Biochemist: The starting design is a 93-residue minibinder against a peptidylprolyl isomerase from Sphingomonadales.

Target: MVQHTLFLLLIATEVAPAAADPGVVVRFETSKGNIDARLALSDAPVTVCNFLRYALGAHYDGGRFFRTVRSNENASNPVPIDVIQLEARDGEEHDAFGPIPLERTSVTGLTHRTGALSMARWGPDTATSSFSIVVKPSPAMDFGGTRNGDGQGFAVFGYVIRGMDVVRAIHRSPAVAEKLREPVAIRRTVVSNAPKIRESIRKTCSSVVSTN

Starting binder: MSIEEKLEQLKKRLKRVKKRVKKEKNNLKDVNFSELEYVLNQLYALAREVGSKKEQRAVISVYREIKRSTDKDSAIINIDKLLKIIKKIKKKK

In silico complex, binder last:
């Protein structure tokens, strides 16, 4: 005689925990309002930890959004995109910690959808401090895309979760040759400061980047 | 597409941009520097592909000059520098 195992079936229900880490959140306090982004510390640890060195060191305090790229104004560019770009206080080429290796979108799974934070670079392993926020989906910036001539794409390291209205206001601001006529000040950059968040940053970033 | 074919396309594009800049009044308000940035990114990648660190630095130097100035004469000088970089990359191919 075969015994019933119905009790084991009731116990063996799968649990799909939605233990999404709330993640590291950064706030850019700008002269046009606040922009909040969630950083992808698990998926792009090198890029996120590099950004955090600059942010926690106050390198973006007194920086600015200085460039806007609008695809409807650039028919002569073969690869149009829609982004805004910021720089640290000390400028677009500010380099306090050396360049980082490129964390490719094909590896991280982080694509250039709306609100993506994306590192500026020359060659693949040359990003330092300057980055863009994506206003409209930009697959040309992903791995295999043609925005950069080497086809390696740009590293995405987070997404805007609040303040896309501020991002769009900056994007449509007056500009000449993509340079904002009035750069939008970054008054302060504020990183999540809960003890568990600080511990998570320290554990990940101590093995990935130098903190000076 | 071969490196040589890519370089020839960029050369033709630069010559068109140069012609457009020469036709502008003294005000370069309508000159699209994003097209020059496209050429800069392509040339940097090609210089890297042929192993020329000198030409990679030269491309970055022209980018810095373009960011400093938007006047007509500076634009023409910078386009001519890019045309010279193309010639140097062709020789290293």
């Amino acid at each position: 005689m075969v015994q019933h195992t119905l009790f084991l079936l009731l116990i063996a229900t799968e649990v799909a925990p939605a233990a999404a880490d709330p993640g590291v959140v950064v706030r850019f306090e700008t002269s046009k309002g606040n922009i909040d982004a969630r950083l992808a510390l698990s998926d792009a640890p090198v890029t996120v930890c590099n950004f955090l060195r600059y942010a926690l060191g106050a390198h973006y305090d007194g920086g600015r959004f200085f460039r806007t790229v609008r695809s409807n104004e650039n028919a002569s560019n073969p690869v149009p995109i829609d982004v805004i770009q910021l720089e640290a206080r000390d400028g677009e080429e500010h380099d306090a910690f050396g360049p980082i290796p490129l964390e490719r979108t094909s590896v991280t799974g982080l694509t250039h959808r709306t609100g993506a934070l994306s590192m500026a670079r020359w060659g693949p392993d040359t990003a330092t401090s300057s980055f863009s926020i994506v206003v409209k989906p930009s697959p040309a910036m992903d791995f295999g895309g043609t925005r950069n001539g080497d086809g390696q794409g740009f590293a995405v390291f987070g997404y805007v979760i609040r303040g896309m209205d501020v991002v769009r206001a900056i994007h449509r601001s007056p500009a000449v040759a993509e340079k904002l006529r009035e750069p939008v000040a970054i008054r302060r950059t504020v990183v999540s400061n809960a003890p568990k968040i600080r511990e998570s940053i320290r554990k990940t970033c101590s093995s990935v980047v130098s903190t000076n | 597409m071969s490196i040589e074919e890519k370089l020839e396309q960029l050369k033709k594009r630069l010559k068109r941009v140069k012609k457009r800049v020469k036709k502008e009044k003294n005000n370069l308000k309508d000159v699209n520097f994003s097209e020059l940035e496209y050429v800069l990114n392509q040339l940097y990648a090609l210089a890297r592909e042929v192993g020329s660190k000198k030409e990679q630095r030269a491309v970055i130097s022209v980018y810095r000059e373009i960011k400093r100035s938007t006047d007509k004469d500076s634009a023409i000088i910078n386009i001519d520098k890019l045309l010279k970089i193309i010639k140097k990359i062709k020789k290293k191919k």

How does it sit?

Structural biologist: Every structure and binding outcome here is computed, not measured. The binder's second helix lies across several target loops, with Ser34 and Glu35 by the target's Asn74 to Asn77 stretch, Tyr38 on its Pro78, and Tyr44 on its Trp122. The third helix also covers Trp122, while its Arg64 and Lys67 form salt bridges with target Glu93 and Glu92.

Biochemist: With that binder as the baseline, what does Lys29Ser + Leu40Met + Asn41Lys do?

Structural biologist: The modelled interaction gets stronger, and this mutant becomes the baseline. Asn41 only grazed the target, whereas the longer lysine lies against target Trp122 and hydrogen-bonds to the Arg121 backbone. That may explain the gain, though no change is isolated. Met40 still just brushes Trp122, and Ser29 stays free. Binder Asp30 also gains hydrogen bonds to the target backbone at Ala177 and Glu178.

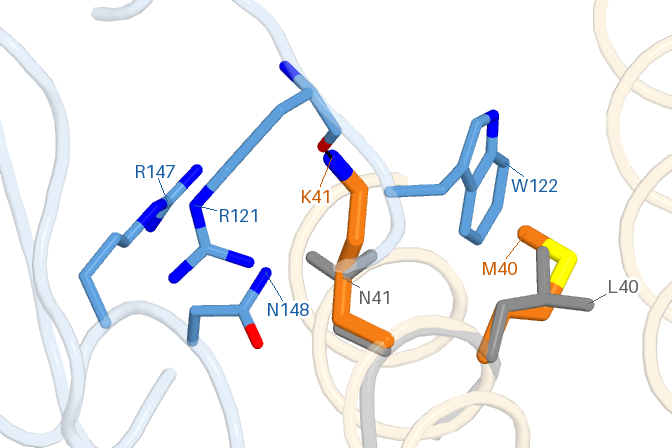
Asn41Lys + Leu40Met, with old side chains gray, new ones orange, and target residues, including Arg121 and Trp122, blue. Throughout, dashed lines are the polar contacts of just the one model drawn; the text counts only contacts that most of the models share.

Biochemist: What about Glu35Ala + Lys41Gly + Arg48Thr?

Structural biologist: The predicted interaction is far weaker, with no reliable placement of the binder. Glycine removes the side chain that reached target Arg121 and Trp122, and may loosen the helix. Arg48 had rested on target Pro124 and Glu35 had skimmed Ser76, so the causes may be shared.

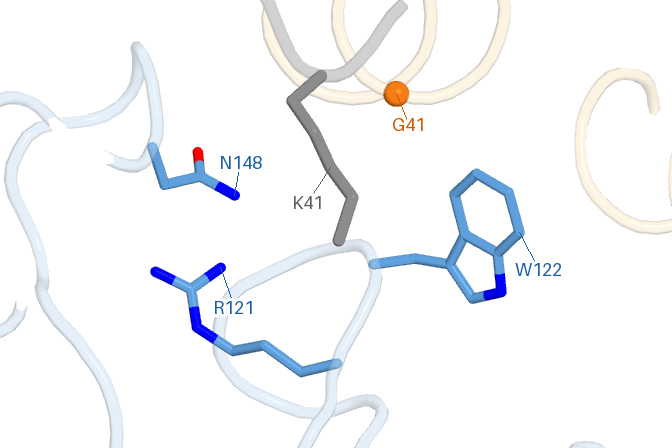
Lys41Gly beside target Arg121, Trp122 and Asn148.

Biochemist: And Ser29Leu + Ile60Leu?

Structural biologist: Modelled strength is essentially unchanged, so the baseline stays. Leu60 meets target Trp122 as isoleucine did, suggesting that either hydrophobic shape fits. Binder position 29, in a loop, still makes no lasting contact.

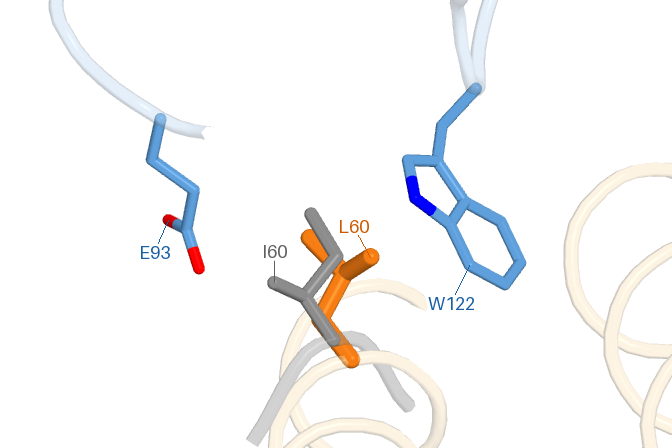
Ile60Leu with target Glu93 and Trp122.

Biochemist: How does Arg48Glu + Arg64Thr fare?

Structural biologist: It greatly weakens the modelled interaction. Where Arg48 lay against target Pro124, glutamate puts a negative charge near target Asp150. Thr64 loses arginine's salt bridge to target Glu93. Both changes plausibly suit these acidic patches poorly.

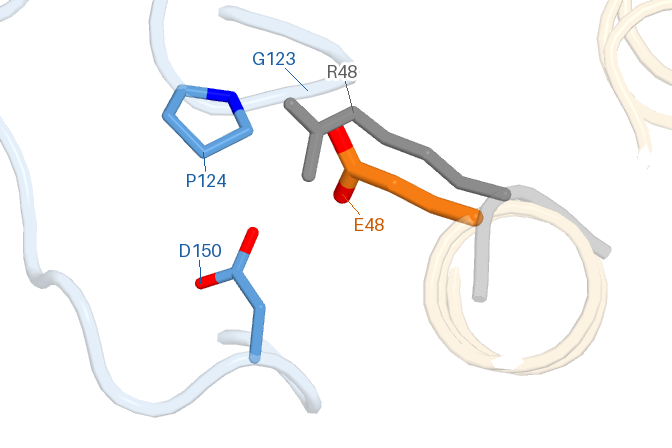
Arg48Glu near target Gly123, Pro124 and Asp150.

Biochemist: What happens with Phe33Leu + Glu37Ile?

Structural biologist: The interaction comes out weaker in the model, and the binder shifts. Phe33 had leaned on target Ala177 and Glu178, and Glu37 had paired with target Arg67 and Arg147. Neither replacement holds a contact, so lost packing and lost charge pairing could both contribute.

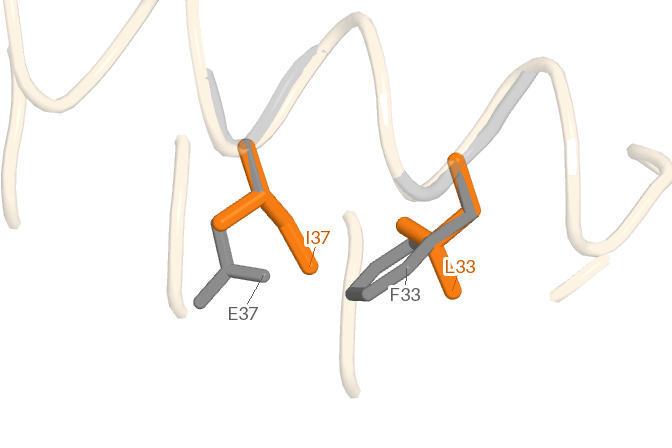
Glu37Ile + Phe33Leu, with the old binder laid onto the new pose and no target residue near enough to draw.

Biochemist: And Asp30Asn + Tyr44Ile + Val59Ala?

Structural biologist: Predicted binding is much weaker, and no dependable pose emerges. In the baseline, Asp30 bonds to the target backbone, while Tyr44 and Val59 touch target Trp122. Smaller side chains may leave that tryptophan poorly covered.

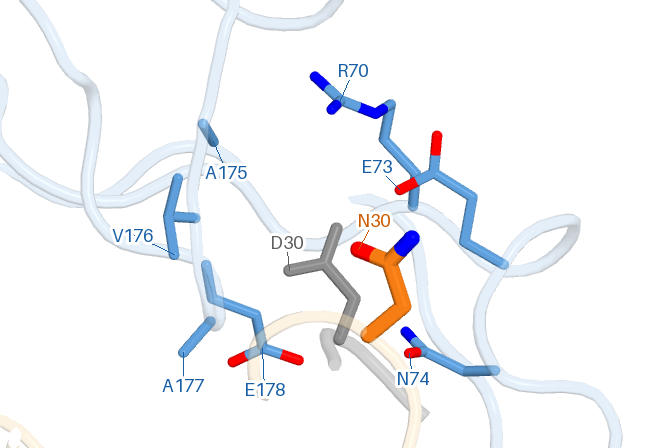
Asp30Asn, laid onto the earlier pose, near target Glu73, Ala177 and Glu178.

Biochemist: What does Val31Pro + Tyr44Phe give?

Structural biologist: A far weaker modelled interaction, again without a trustworthy pose. Val31 hardly touched the target, but proline could distort the beginning of the second helix. Phe44 keeps the ring that met target Trp122 and Gly123 but lacks the hydroxyl. The effects can't be separated.

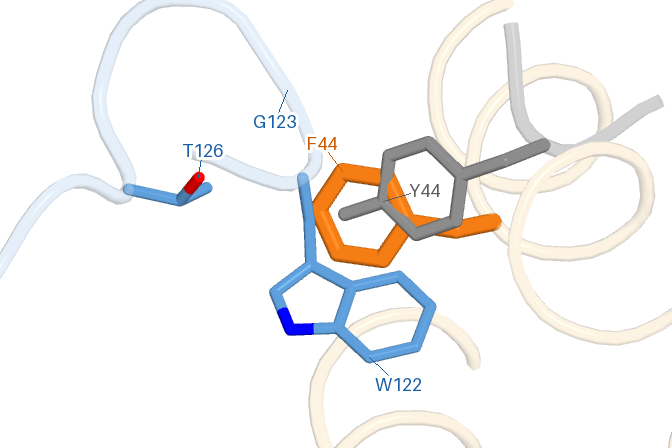
Tyr44Phe beside target Trp122, Gly123 and Thr126.

Biochemist: How about Asp30Val + Glu37Gln?

Structural biologist: The modelled interaction weakens sharply, leaving the binder's position uncertain. Valine's side chain can't reproduce Asp30's hydrogen bonds to the target backbone, and neutral glutamine can't form Glu37's salt bridges with target Arg67 and Arg147. Either loss might be responsible.

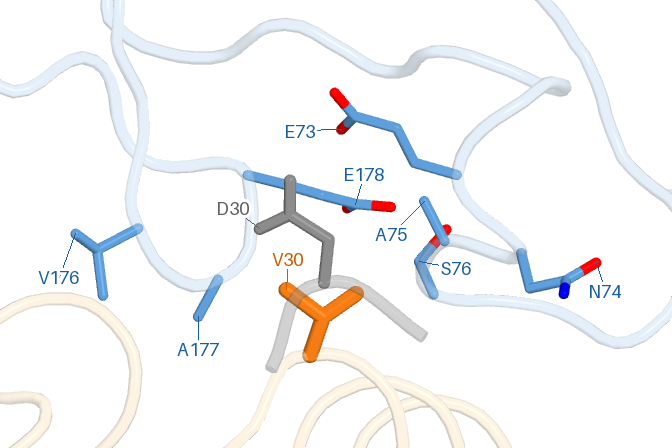
Asp30Val among target Glu73, Asn74, Ala177 and Glu178.

Biochemist: And Tyr44Ser + Arg64Tyr?

Structural biologist: This mutant's predicted interaction is far weaker, with no convincing arrangement of the complex. Serine lacks the ring that lay on target Trp122, and tyrosine lacks the charge that paired with target Glu93, so both helices probably lose support.

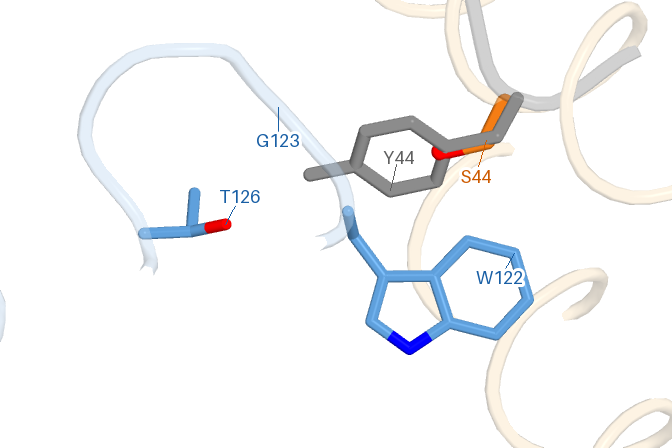
Tyr44Ser, laid onto the earlier pose, with target Trp122, Gly123 and Thr126.

Biochemist: What comes of Asn26Lys + Arg48Tyr?

Structural biologist: The modelled interaction strengthens, making this the new baseline. Tyr48 rests on target Pro124 as arginine did, and an aromatic face may suit proline's ring better. Binder position 26 has no steady contact before or after. The binder also shifts: its Ser34 and Glu35 gain hydrogen bonds to target Ser76, while its Asp30 loses those to the target backbone. The gain could reflect that whole rearrangement.

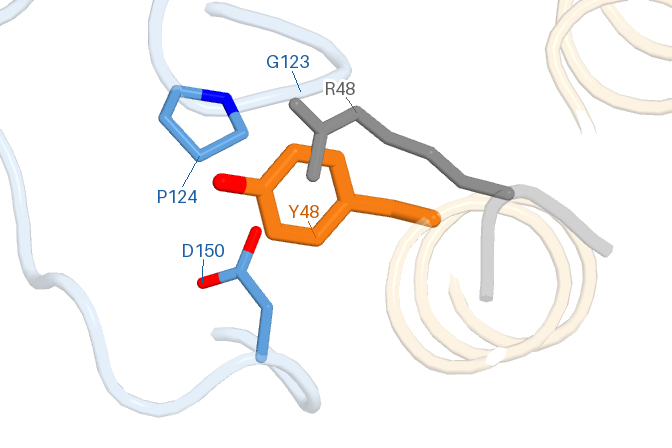
Arg48Tyr with target Gly123, Pro124 and Asp150.

Biochemist: What about Tyr38Ile + Arg64Gln?

Structural biologist: That makes the computed interaction much weaker. Tyr38 spanned target Ser76, Asn77 and Pro78, but isoleucine reaches only Ser76. Gln64 touches target Glu93 without the salt bridge. Reduced coverage and lost charge are both likely causes, and hydrogen bonds to Ser76 disappear too.

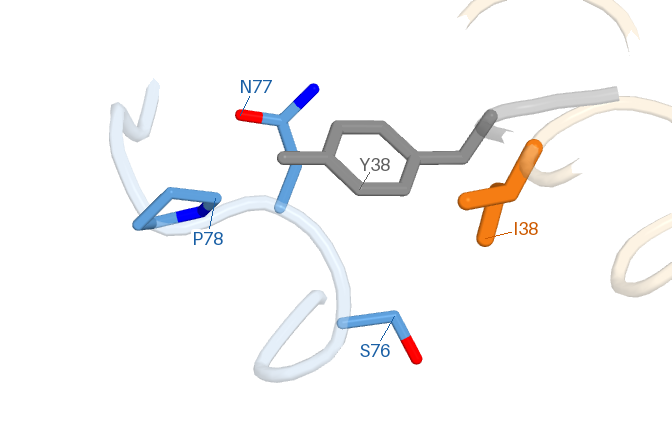
Tyr38Ile beside target Ser76, Asn77 and Pro78.

Biochemist: And Gln9Tyr + Gln42Glu + Glu55Leu?

Structural biologist: Together they strengthen the modelled interaction, and all join the baseline. Gln42 only skimmed target Gly149, whereas glutamate hydrogen-bonds to its backbone. A carboxylate is a good acceptor for a backbone amide, so this is the most visible explanation. Tyr9 grazes target Pro78 and position 55 stays off the target, but either could contribute.

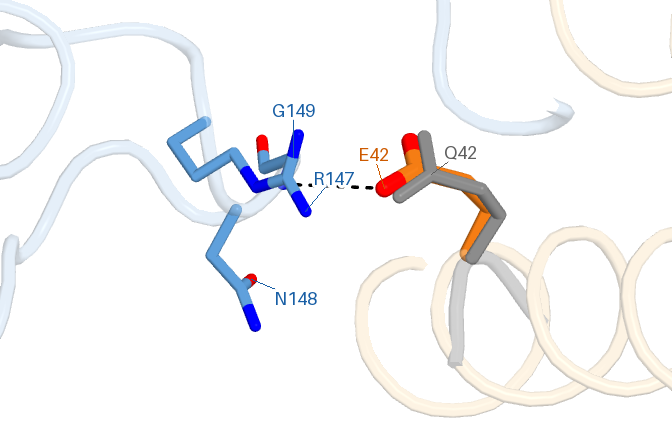
Gln42Glu near target Arg147, Asn148 and Gly149.

Biochemist: How does Glu42Asp + Tyr48Phe compare?

Structural biologist: Its predicted interaction is weaker. Asp42 loses the bond to target Gly149, probably because it is a carbon shorter. Phe48 keeps target Pro124 and also meets Asp150. Binder Tyr38 gains hydrogen bonds, but these apparently don't offset the losses, which include bonds from binder Ser34 and Glu35 to target Ser76.

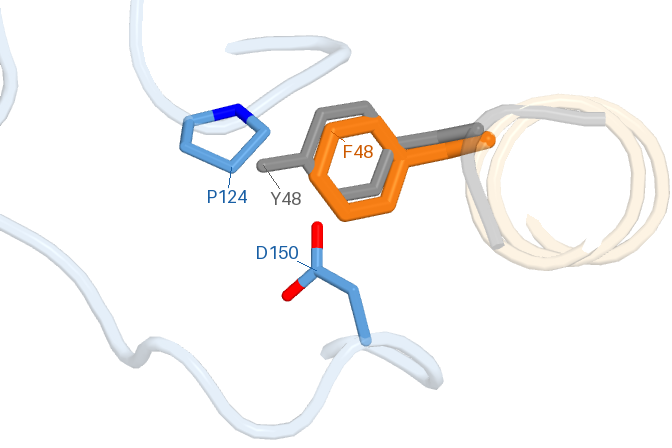
Tyr48Phe with target Pro124 and Asp150.

Biochemist: What does Leu46Ala + Glu49Lys do?

Structural biologist: It gives a stronger modelled interaction, and both changes enter the baseline. Glu49 had no stable contact, while lysine lies against target Asp150. A positive side chain plausibly suits that acidic neighbour, though no salt bridge appears there. Position 46 stays out of contact. Binder Tyr48 now touches Asp150 too, and binder Lys67 pairs with target Glu93.

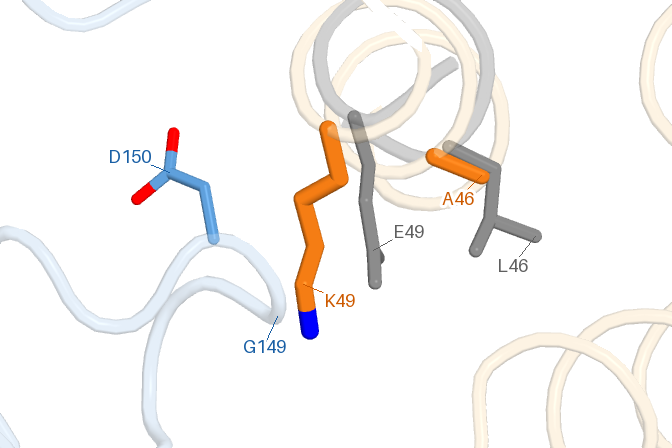
Glu49Lys + Leu46Ala with target Gly149 and Asp150.

Biochemist: And Glu35Thr + Lys49Gln?

Structural biologist: The modelled interaction becomes far weaker. Thr35 keeps the hydrogen bonds to target Ser76 but loses the packing, while Gln49 leaves target Asp150 and merely brushes Gly149. Binder Arg13 and Ser34 also lose bonds to Ser76, and Met40 comes off target Trp122. Several modest losses may be adding up.

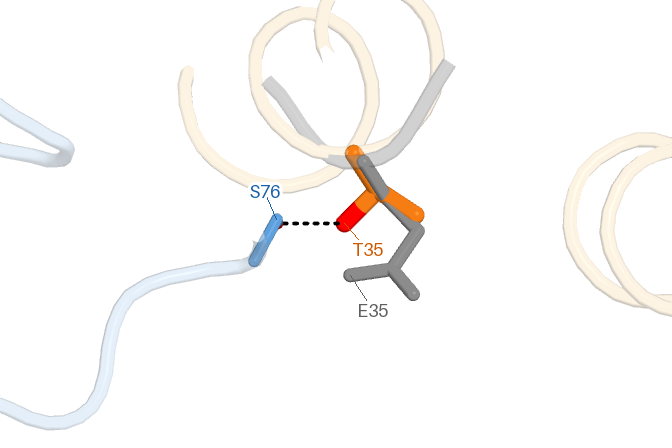
Glu35Thr beside target Ser76.

Biochemist: What about Lys41Trp + Glu42Tyr + Ala45Asn?

Structural biologist: Predicted binding weakens greatly, and the binder has no well-defined pose. Lys41 lay on target Trp122, Glu42 bonded to target Gly149, and Ala45 fitted against Gly149 and Asp150. Every replacement is bulkier, so crowding is a reasonable guess.

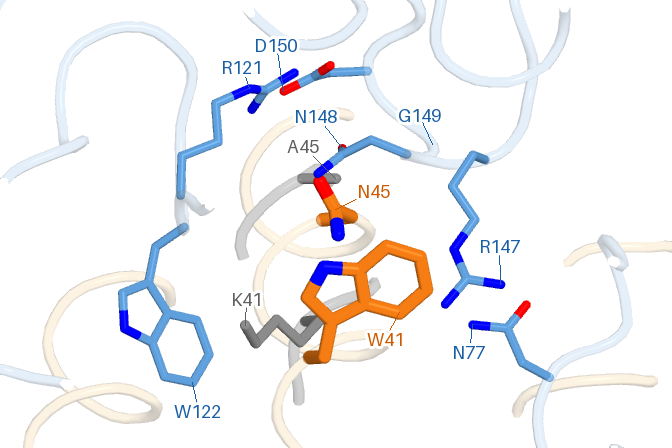
Ala45Asn + Lys41Trp among target Arg121, Trp122, Gly149 and Asp150.

Biochemist: Which design comes out best overall?

Structural biologist: The baseline carrying Gln9Tyr + Asn26Lys + Lys29Ser + Leu40Met + Asn41Lys + Gln42Glu + Leu46Ala + Arg48Tyr + Glu49Lys + Glu55Leu. Its modelled interaction is far stronger than the starting design's, and its interface is confidently predicted.

Final binder: MSIEEKLEYLKKRLKRVKKRVKKEKKNLSDVNFSELEYVMKELYAAAYKVGSKKLQRAVISVYREIKRSTDKDSAIINIDKLLKIIKKIKKKK

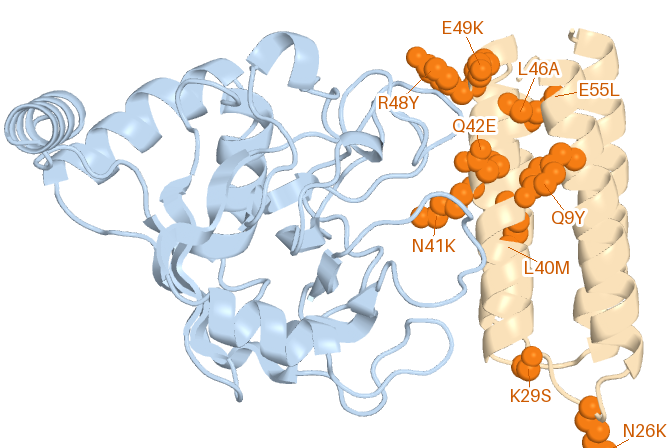
The final complex, with the target pale blue, the binder pale orange, and side chains that differ from the start as orange spheres.

Biochemist: So what does this target want from a binder?

Structural biologist: The predictions favor surrounding target Trp122 with aromatic rings and hydrocarbon chains, here from binder Met40, Lys41, Tyr44, Ile60 and Tyr63, with leucine tolerated at 60. On the target's Ser76 loop, they favor hydrogen bonds from binder Arg13, Ser34 and Glu35, plus Tyr38's broad ring. Around target Pro124, Gly149 and Asp150, they prefer a binder with a long acceptor at 42, a small residue at 45, tyrosine at 48 and lysine at 49. Positive side chains at binder 64 and 67 complement target Glu93.

These preferences are inferred from combined changes. With that caution, the predictions argue against an acid at binder 48, extra bulk across 41, 42 and 45, and replacing Tyr38, Tyr44 or Arg64.